# Nanobody substitutions at a phosphoribosylpyrophosphate synthetase interface

Target, bacterial phosphoribosylpyrophosphate synthetase (possibly a single domain): MGKYTSLSEAINDLTKKGYTYNFNMKEEFIECAEQNCQLQPDEFNIDEKHRFQEMSDVDNESVLYAISSKDGKIKGLLVNAYGIYADYASFKLVQKLNRPER

Starting nanobody: QVQLVQSGGGLVQAGGSLRLSCAASVRLSSIIYMGWYRQAPGKQRELVADIFKDGVTNYADSGKGRFTISRDNAKNTVYLQMNRLKPEDTAVYYCHAMIVNGRDPNAWGQGTQVTVSS

Here is the predicted structure of the unmutated complex.
Amino acid sequence: MGKYTSLSEAINDLTKKGYTYNFNMKEEFIECAEQNCQLQPDEFNIDEKHRFQEMSDVDNESVLYAISSKDGKIKGLLVNAYGIYADYASFKLVQKLNRPER
Amino acid sequence: QVQLVQSGGGLVQAGGSLRLSCAASVRLSSIIYMGWYRQAPGKQRELVADIFKDGVTNYADSGKGRFTISRDNAKNTVYLQMNRLKPEDTAVYYCHAMIVNGRDPNAWGQGTQVTVSS
Repeated sequence: MGKYTSLSEAINDLTKKGYTYNFNMKEEFIECAEQNCQLQPDEFNIDEKHRFQEMSDVDNESVLYAISSKDGKIKGLLVNAYGIYADYASFKLVQKLNRPER
Repeated sequence: QVQLVQSGGGLVQAGGSLRLSCAASVRLSSIIYMGWYRQAPGKQRELVADIFKDGVTNYADSGKGRFTISRDNAKNTVYLQMNRLKPEDTAVYYCHAMIVNGRDPNAWGQGTQVTVSS
């Protein structure tokens, strides 16, 4: 039970709050095509984290991250299907994404 | 890998219309939302319009009232109808999709040039 009832609702609301960039996750960093940017784990904050179940199949879980760069120039969203990132992300990046917000 | 193949675009006189199309390699039911961005020389890529899986649409102020985003689920295609085009609308237009499946949830089309002559 989160603040949002659906991933679409969350994306729409967070975009209105200024999270307008779209991140993809790479092995050691996140990146966005809009600014051709790459952010290492130490270069961004996770402002919000929301978990959703998209289908009756429990394997279709999604996690939405609202992320801001530490230099203040970029705010954006990262969606990761299937819950954990062990298949393709470095330990440092996975640890960053799994930490509770502070 | 999800592919987005764009079509449409080109040169048009001010006041004219164009329709951009973006065909996805997957069913649109797998896509959280799709949208159109544009990038003029020397500027950041900016959102023009988007449409969510549930049908909610949003428009940037620059095209509000002139641009309409729509989709055809049977063809796996999203359209941007652009009316009353202005020279300021000249840019490369990119289709974007956010997908829940896979490693890279954001896919981008190849870009299409729209040029509006005065």

The target site comprised a helical face (L7 to K16), a loop region (T20 to K26, A33 to Q35) and a patch from V79 to Y88. The nanobody met it with all three CDRs and part of its framework. Numbering is sequential along each chain rather than by an antibody scheme, and residues belong to the nanobody unless assigned to the target.

All structures and binding outcomes here are predictions, with no affinity measurements behind them. Each design was built from, and compared with, the best design so far.

## N106Q

N106Q in CDR3 was predicted to be damaging. N106 had rested against target N22 and hydrogen-bonded to target N24 and the backbone of target F23. With glutamine, no reliable binding pose emerged. The extra methylene probably carried the amide past its partners.

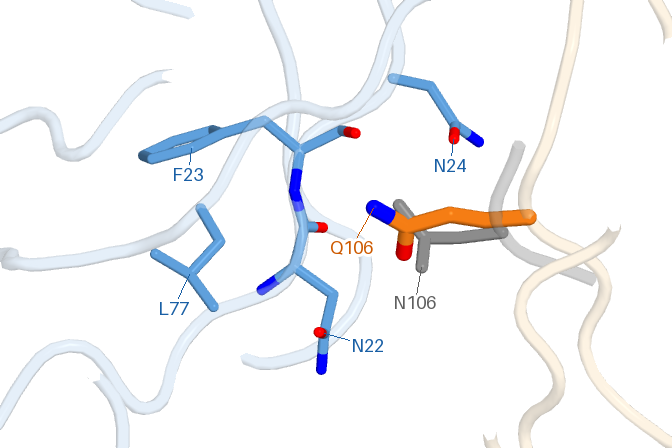
N106Q overlaid on the earlier pose near target N22, F23 and N24, with the old side chain gray, the new one orange and target residues blue. Throughout, dashed lines are the polar contacts of just the one model drawn; some don't hold up in repeat predictions, and the text doesn't count them.

## D104G

D104G, also in CDR3, was likewise predicted to be damaging. The aspartate had touched target N24 and formed a salt bridge with target K26. Glycine removed that charge and may have loosened the loop, and the complex could not be modelled with confidence.

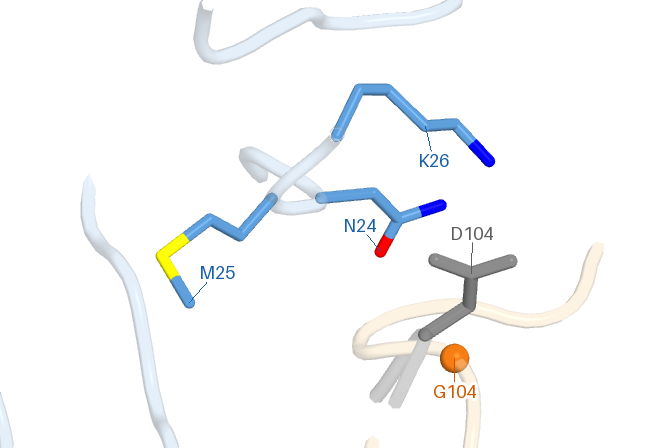
D104G overlaid on the earlier pose near target N24, M25 and K26.

## D54E, N101L and P105G

Combining D54E in CDR2 with N101L and P105G in CDR3 was predicted to be damaging. D54 had only grazed target S8 and N101 had no consistent partner, whereas P105 lay against target N24 and V79. The new pose was uncertain. Losing proline's rigidity and contacts was a plausible cause, though not an isolated one.

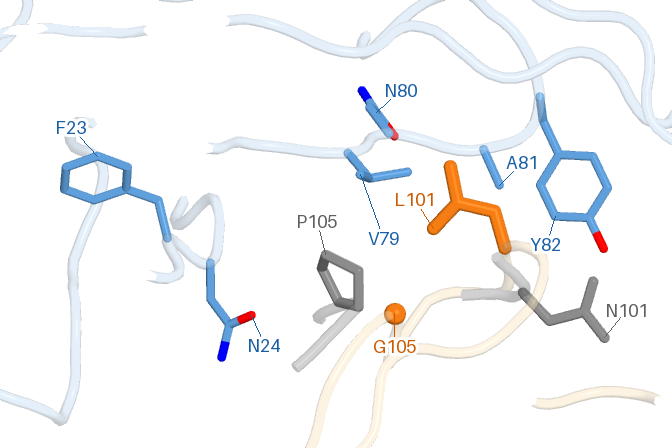
N101L and P105G overlaid on the earlier pose near target N24, V79 and A81.

## V100Y

V100Y in CDR3 was predicted to be tolerated, leaving the standing about unchanged. The valine had only brushed target L7, E54, S62, V79 and A81, so little was at stake. The tyrosine's contacts could not be established reliably, and the starting nanobody remained the best design so far.

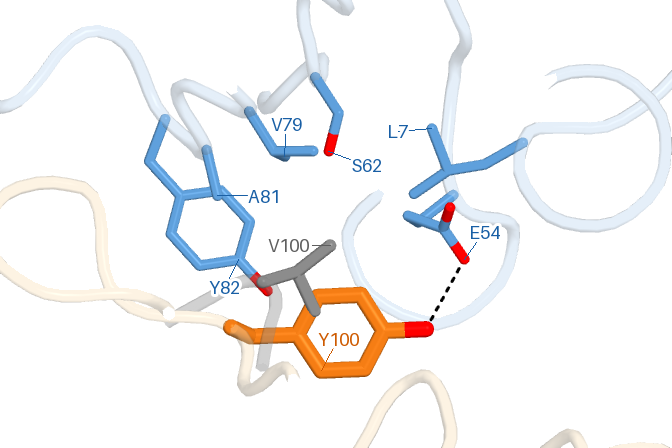
V100Y near target L7, E54, S62 and V79.

## D50Y, F52L and V100A

D50Y and F52L in CDR2, with V100A in CDR3, were predicted to be advantageous. Where D50 had lacked a stable partner, Y50 hydrogen-bonded to target N12 and lay against target N12 and T15. L52 kept the phenylalanine's contacts with target S8 and N12 but not I11, and A100 remained peripheral. Elsewhere, Y37 gained contacts with target T20 and E34, while D104 lost its contact with target N24 and P105 its contact with target V79.

Tyrosine's reach and hydroxyl group plausibly suited this polar helix surface, although the substitutions were not separated. All three were carried forward.

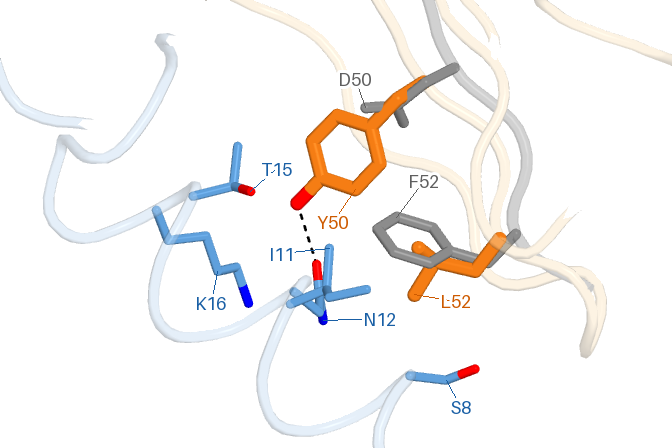
F52L and D50Y near target S8, I11, N12 and T15.

## L52Y

L52Y was predicted to be severely damaging. Leucine had fitted against target S8 and N12, whereas tyrosine yielded no dependable pose. Phenylalanine had been accommodated here at the start, so the difficulty may have been the added hydroxyl or crowding beside the new Y50.

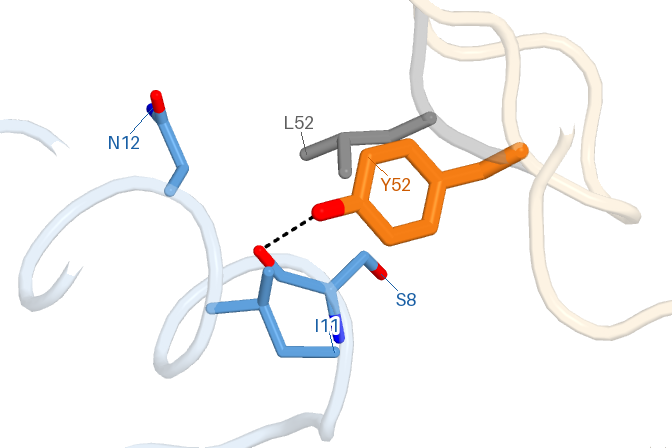
L52Y near target S8, I11 and N12.

## H96Q, N101T and N106H

The CDR3 set H96Q, N101T and N106H was predicted to be highly damaging. H96 and N106 had both contacted target N22, while N101 had no lasting contact. The variant could not be placed confidently. Histidine may have failed to reproduce the hydrogen bonds of N106, but the other substitutions could have contributed.

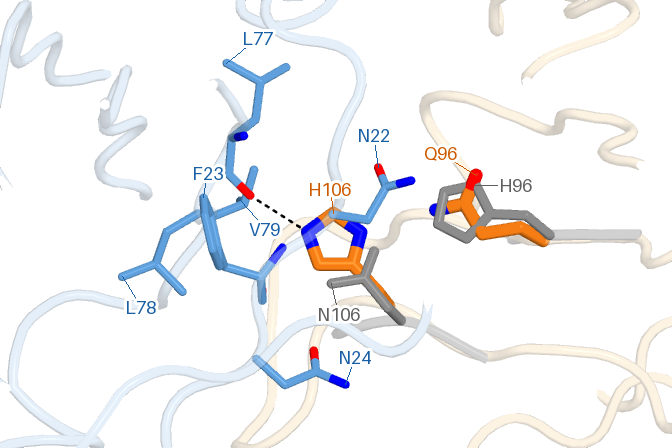
N106H and H96Q near target N22, F23 and N24.

## Y50D, D104S and N106D

Together, Y50D, D104S and N106D were predicted to be very damaging. They removed the ring beside target N12 and T15, the charge paired with target K26, and the amide bonded to target F23 and N24. No credible pose remained, and any of these losses could have been responsible.

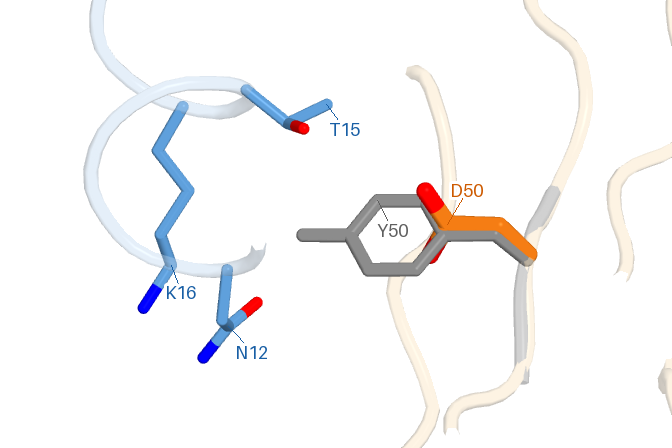
Y50D overlaid on the earlier pose near target N12, T15 and K16.

## I32W

In CDR1, I32W was predicted to be strongly damaging. Isoleucine had made a hydrophobic contact with target L7, and tryptophan left the binding mode unresolved. The indole was probably too bulky for the space against the helix.

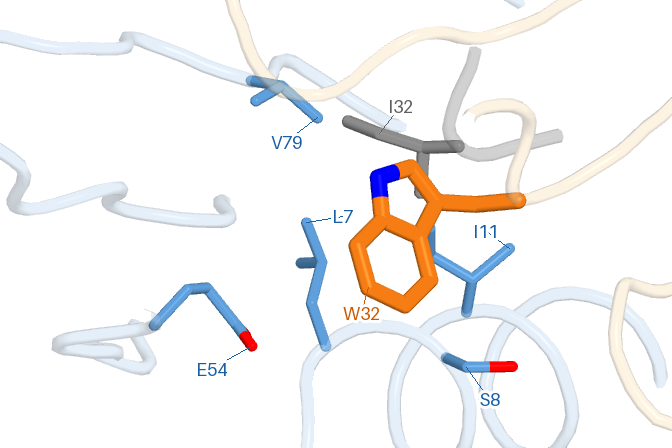
I32W near target L7, S8 and I11.

## H96G, R103Y and D104S

H96G, R103Y and D104S, all in CDR3, were predicted to be severely damaging. The original residues had engaged target N22, Y88 and K26, respectively, and the variant had no trustworthy pose. The lost salt bridge echoed D104G, but its share of the effect was unknown.

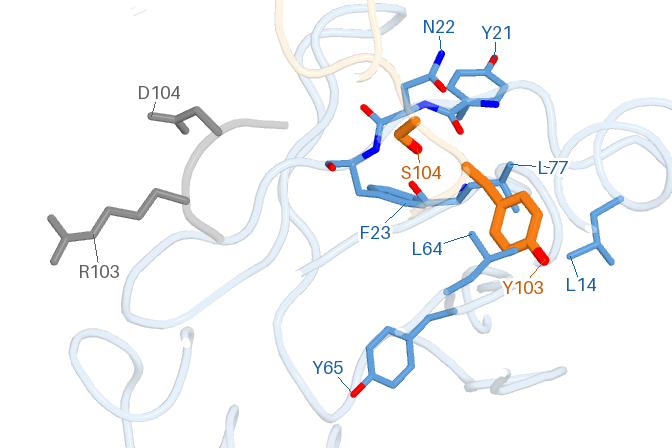
R103Y and D104S overlaid on the earlier pose, with target residues including Y21, N22 and F23.

## G102D

G102D in CDR3 was predicted to be tolerated, with essentially no change. Glycine had skimmed target N80 and I84, and aspartate found no regular partner, suggesting that it faced solvent. It was not retained.

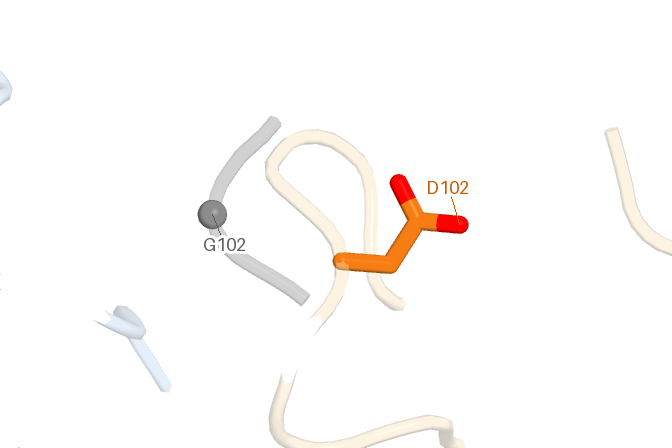
G102D with the previous binder overlaid on the new pose and no target residue close enough to be drawn.

## A100Y

A100Y was predicted to be tolerated, with neither a clear gain nor a loss. Alanine had lightly touched target S62 and V79, whereas tyrosine lay against target E54 and hydrogen-bonded to it. A polar bond at the rim may have done little more than replace one to water. A100 was kept.

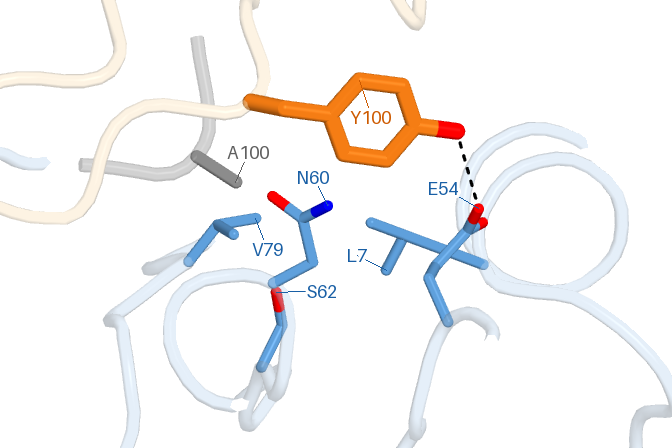
A100Y near target E54, S62 and V79.

## N106D

On its own, N106D was predicted to be highly damaging. Asparagine's bonds to target F23 and N24 gave way to an uncertain pose. Aspartate is nearly the same size but cannot donate a side-chain hydrogen bond. Taken with N106Q, this suggested that both the amide and its reach mattered.

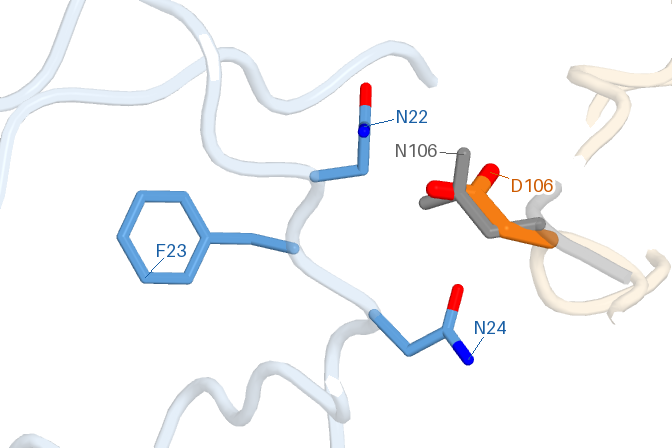
N106D overlaid on the earlier pose near target N22, F23 and N24.

## Y33V, N101E and D104E

Y33V in CDR1, with N101E and D104E in CDR3, was predicted to be advantageous. V33 only grazed target I11, against which the tyrosine had rested, and position 101 still had no consistent partner. E104 preserved the salt bridge with target K26 and restored contact with target N24, despite approaching the like-charged target E31. L52 lost contact with target S8.

The longer acid may have fitted the target loop better, but no substitution could be credited individually. This became the best design so far.

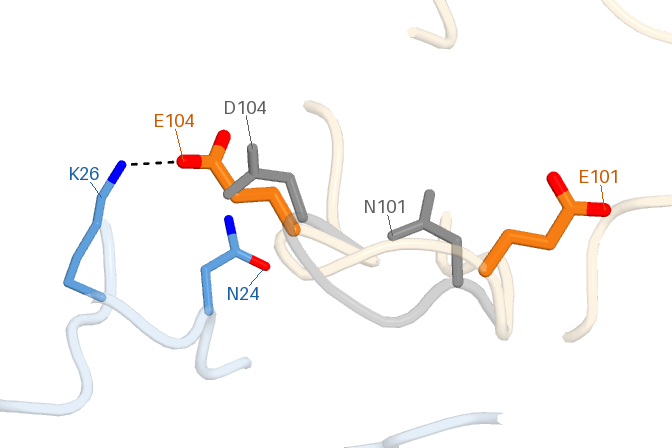
D104E and N101E, with target N24 and K26.

## Y50D, E101D and E104D

Introducing three aspartates, Y50D, E101D and E104D, was predicted to be strongly damaging. D50 lost the hydrogen bond to target N12 and the contact with target T15. D101 merely brushed target A81, and D104 retained the contacts with target N24 and K26. Elsewhere, N58 lost contact with target K16 and L52 regained target S8. Since the salt bridge survived, losing Y50 was the likeliest explanation, though this was not tested alone.

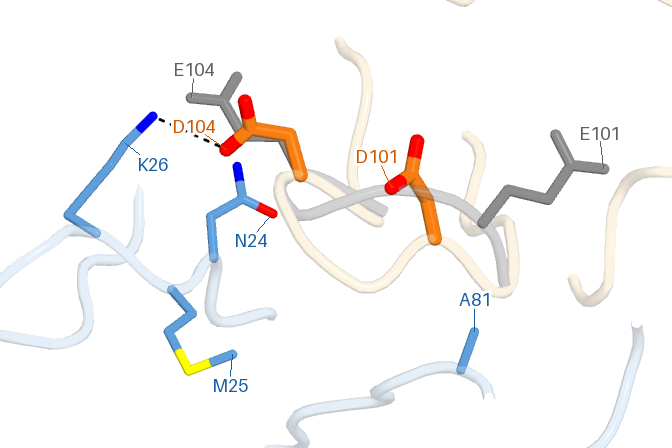
E104D and E101D near target N24, K26 and A81.

## G102L

G102L was predicted to be advantageous and was carried forward. Neither glycine nor leucine held a persistent target contact in this background. I32 gained contact with target S8, while P105 lost contact with target N24. These small shifts did not explain the gain.

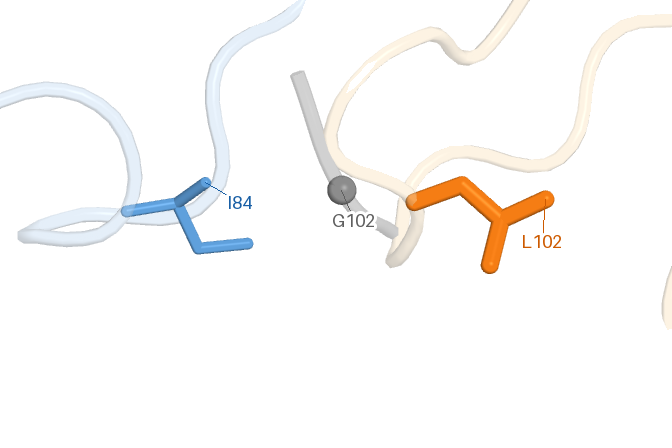
G102L near target I84.

## V33I, L52W and N58S

V33I in CDR1, with L52W and N58S in CDR2, was predicted to be very damaging. V33 had skimmed target I11, L52 had rested on target N12, and N58 on target K16. No convincing pose was obtained. Crowding by tryptophan would be consistent with L52Y, but the other substitutions could not be excluded.

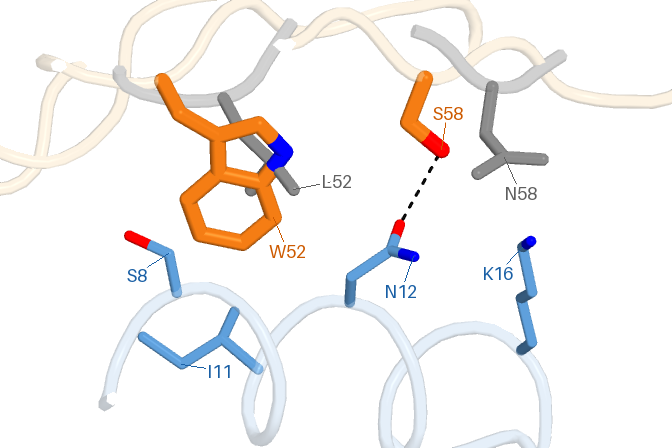
L52W and N58S near target S8, I11, N12 and K16.

## Final design

The best design overall carried Y33V, D50Y, F52L, V100A, N101E, G102L and D104E. It was predicted to be far better than the starting nanobody, with a confidently modelled interface.

Final nanobody: QVQLVQSGGGLVQAGGSLRLSCAASVRLSSIIVMGWYRQAPGKQRELVAYILKDGVTNYADSGKGRFTISRDNAKNTVYLQMNRLKPEDTAVYYCHAMIAELREPNAWGQGTQVTVSS

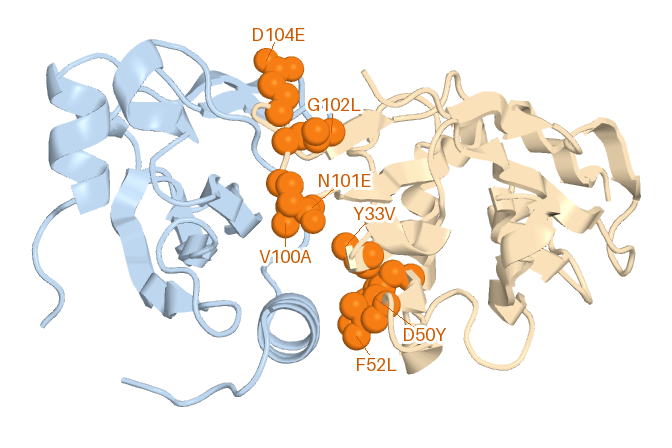
The final complex, with the target pale blue, the nanobody pale orange and side chains that differ from the start as orange spheres.

## What the predictions favor

At the target's N22 to K26 loop, the predictions favor asparagine at 106 for hydrogen bonding and an acid at 104 to pair with target K26. Along the helix, they favor moderate-sized aliphatic residues at 32 and 52, and a tyrosine at 50 that reaches target N12 and T15.

The modelled interface also rested on H96 against target N22, M98 against target I11 and V79, and R103 against target I84 and Y88. Framework residues Y37, Q44, R45, L47 and W108 covered the target loops. None of these was varied alone.

Positions 100 and 102 appeared more permissive, with leucine preferred at 102. The predictions argue against lengthening or charging residue 106, removing the charge at 104, and placing tryptophan at 32 or a large aromatic at 52 alongside Y50.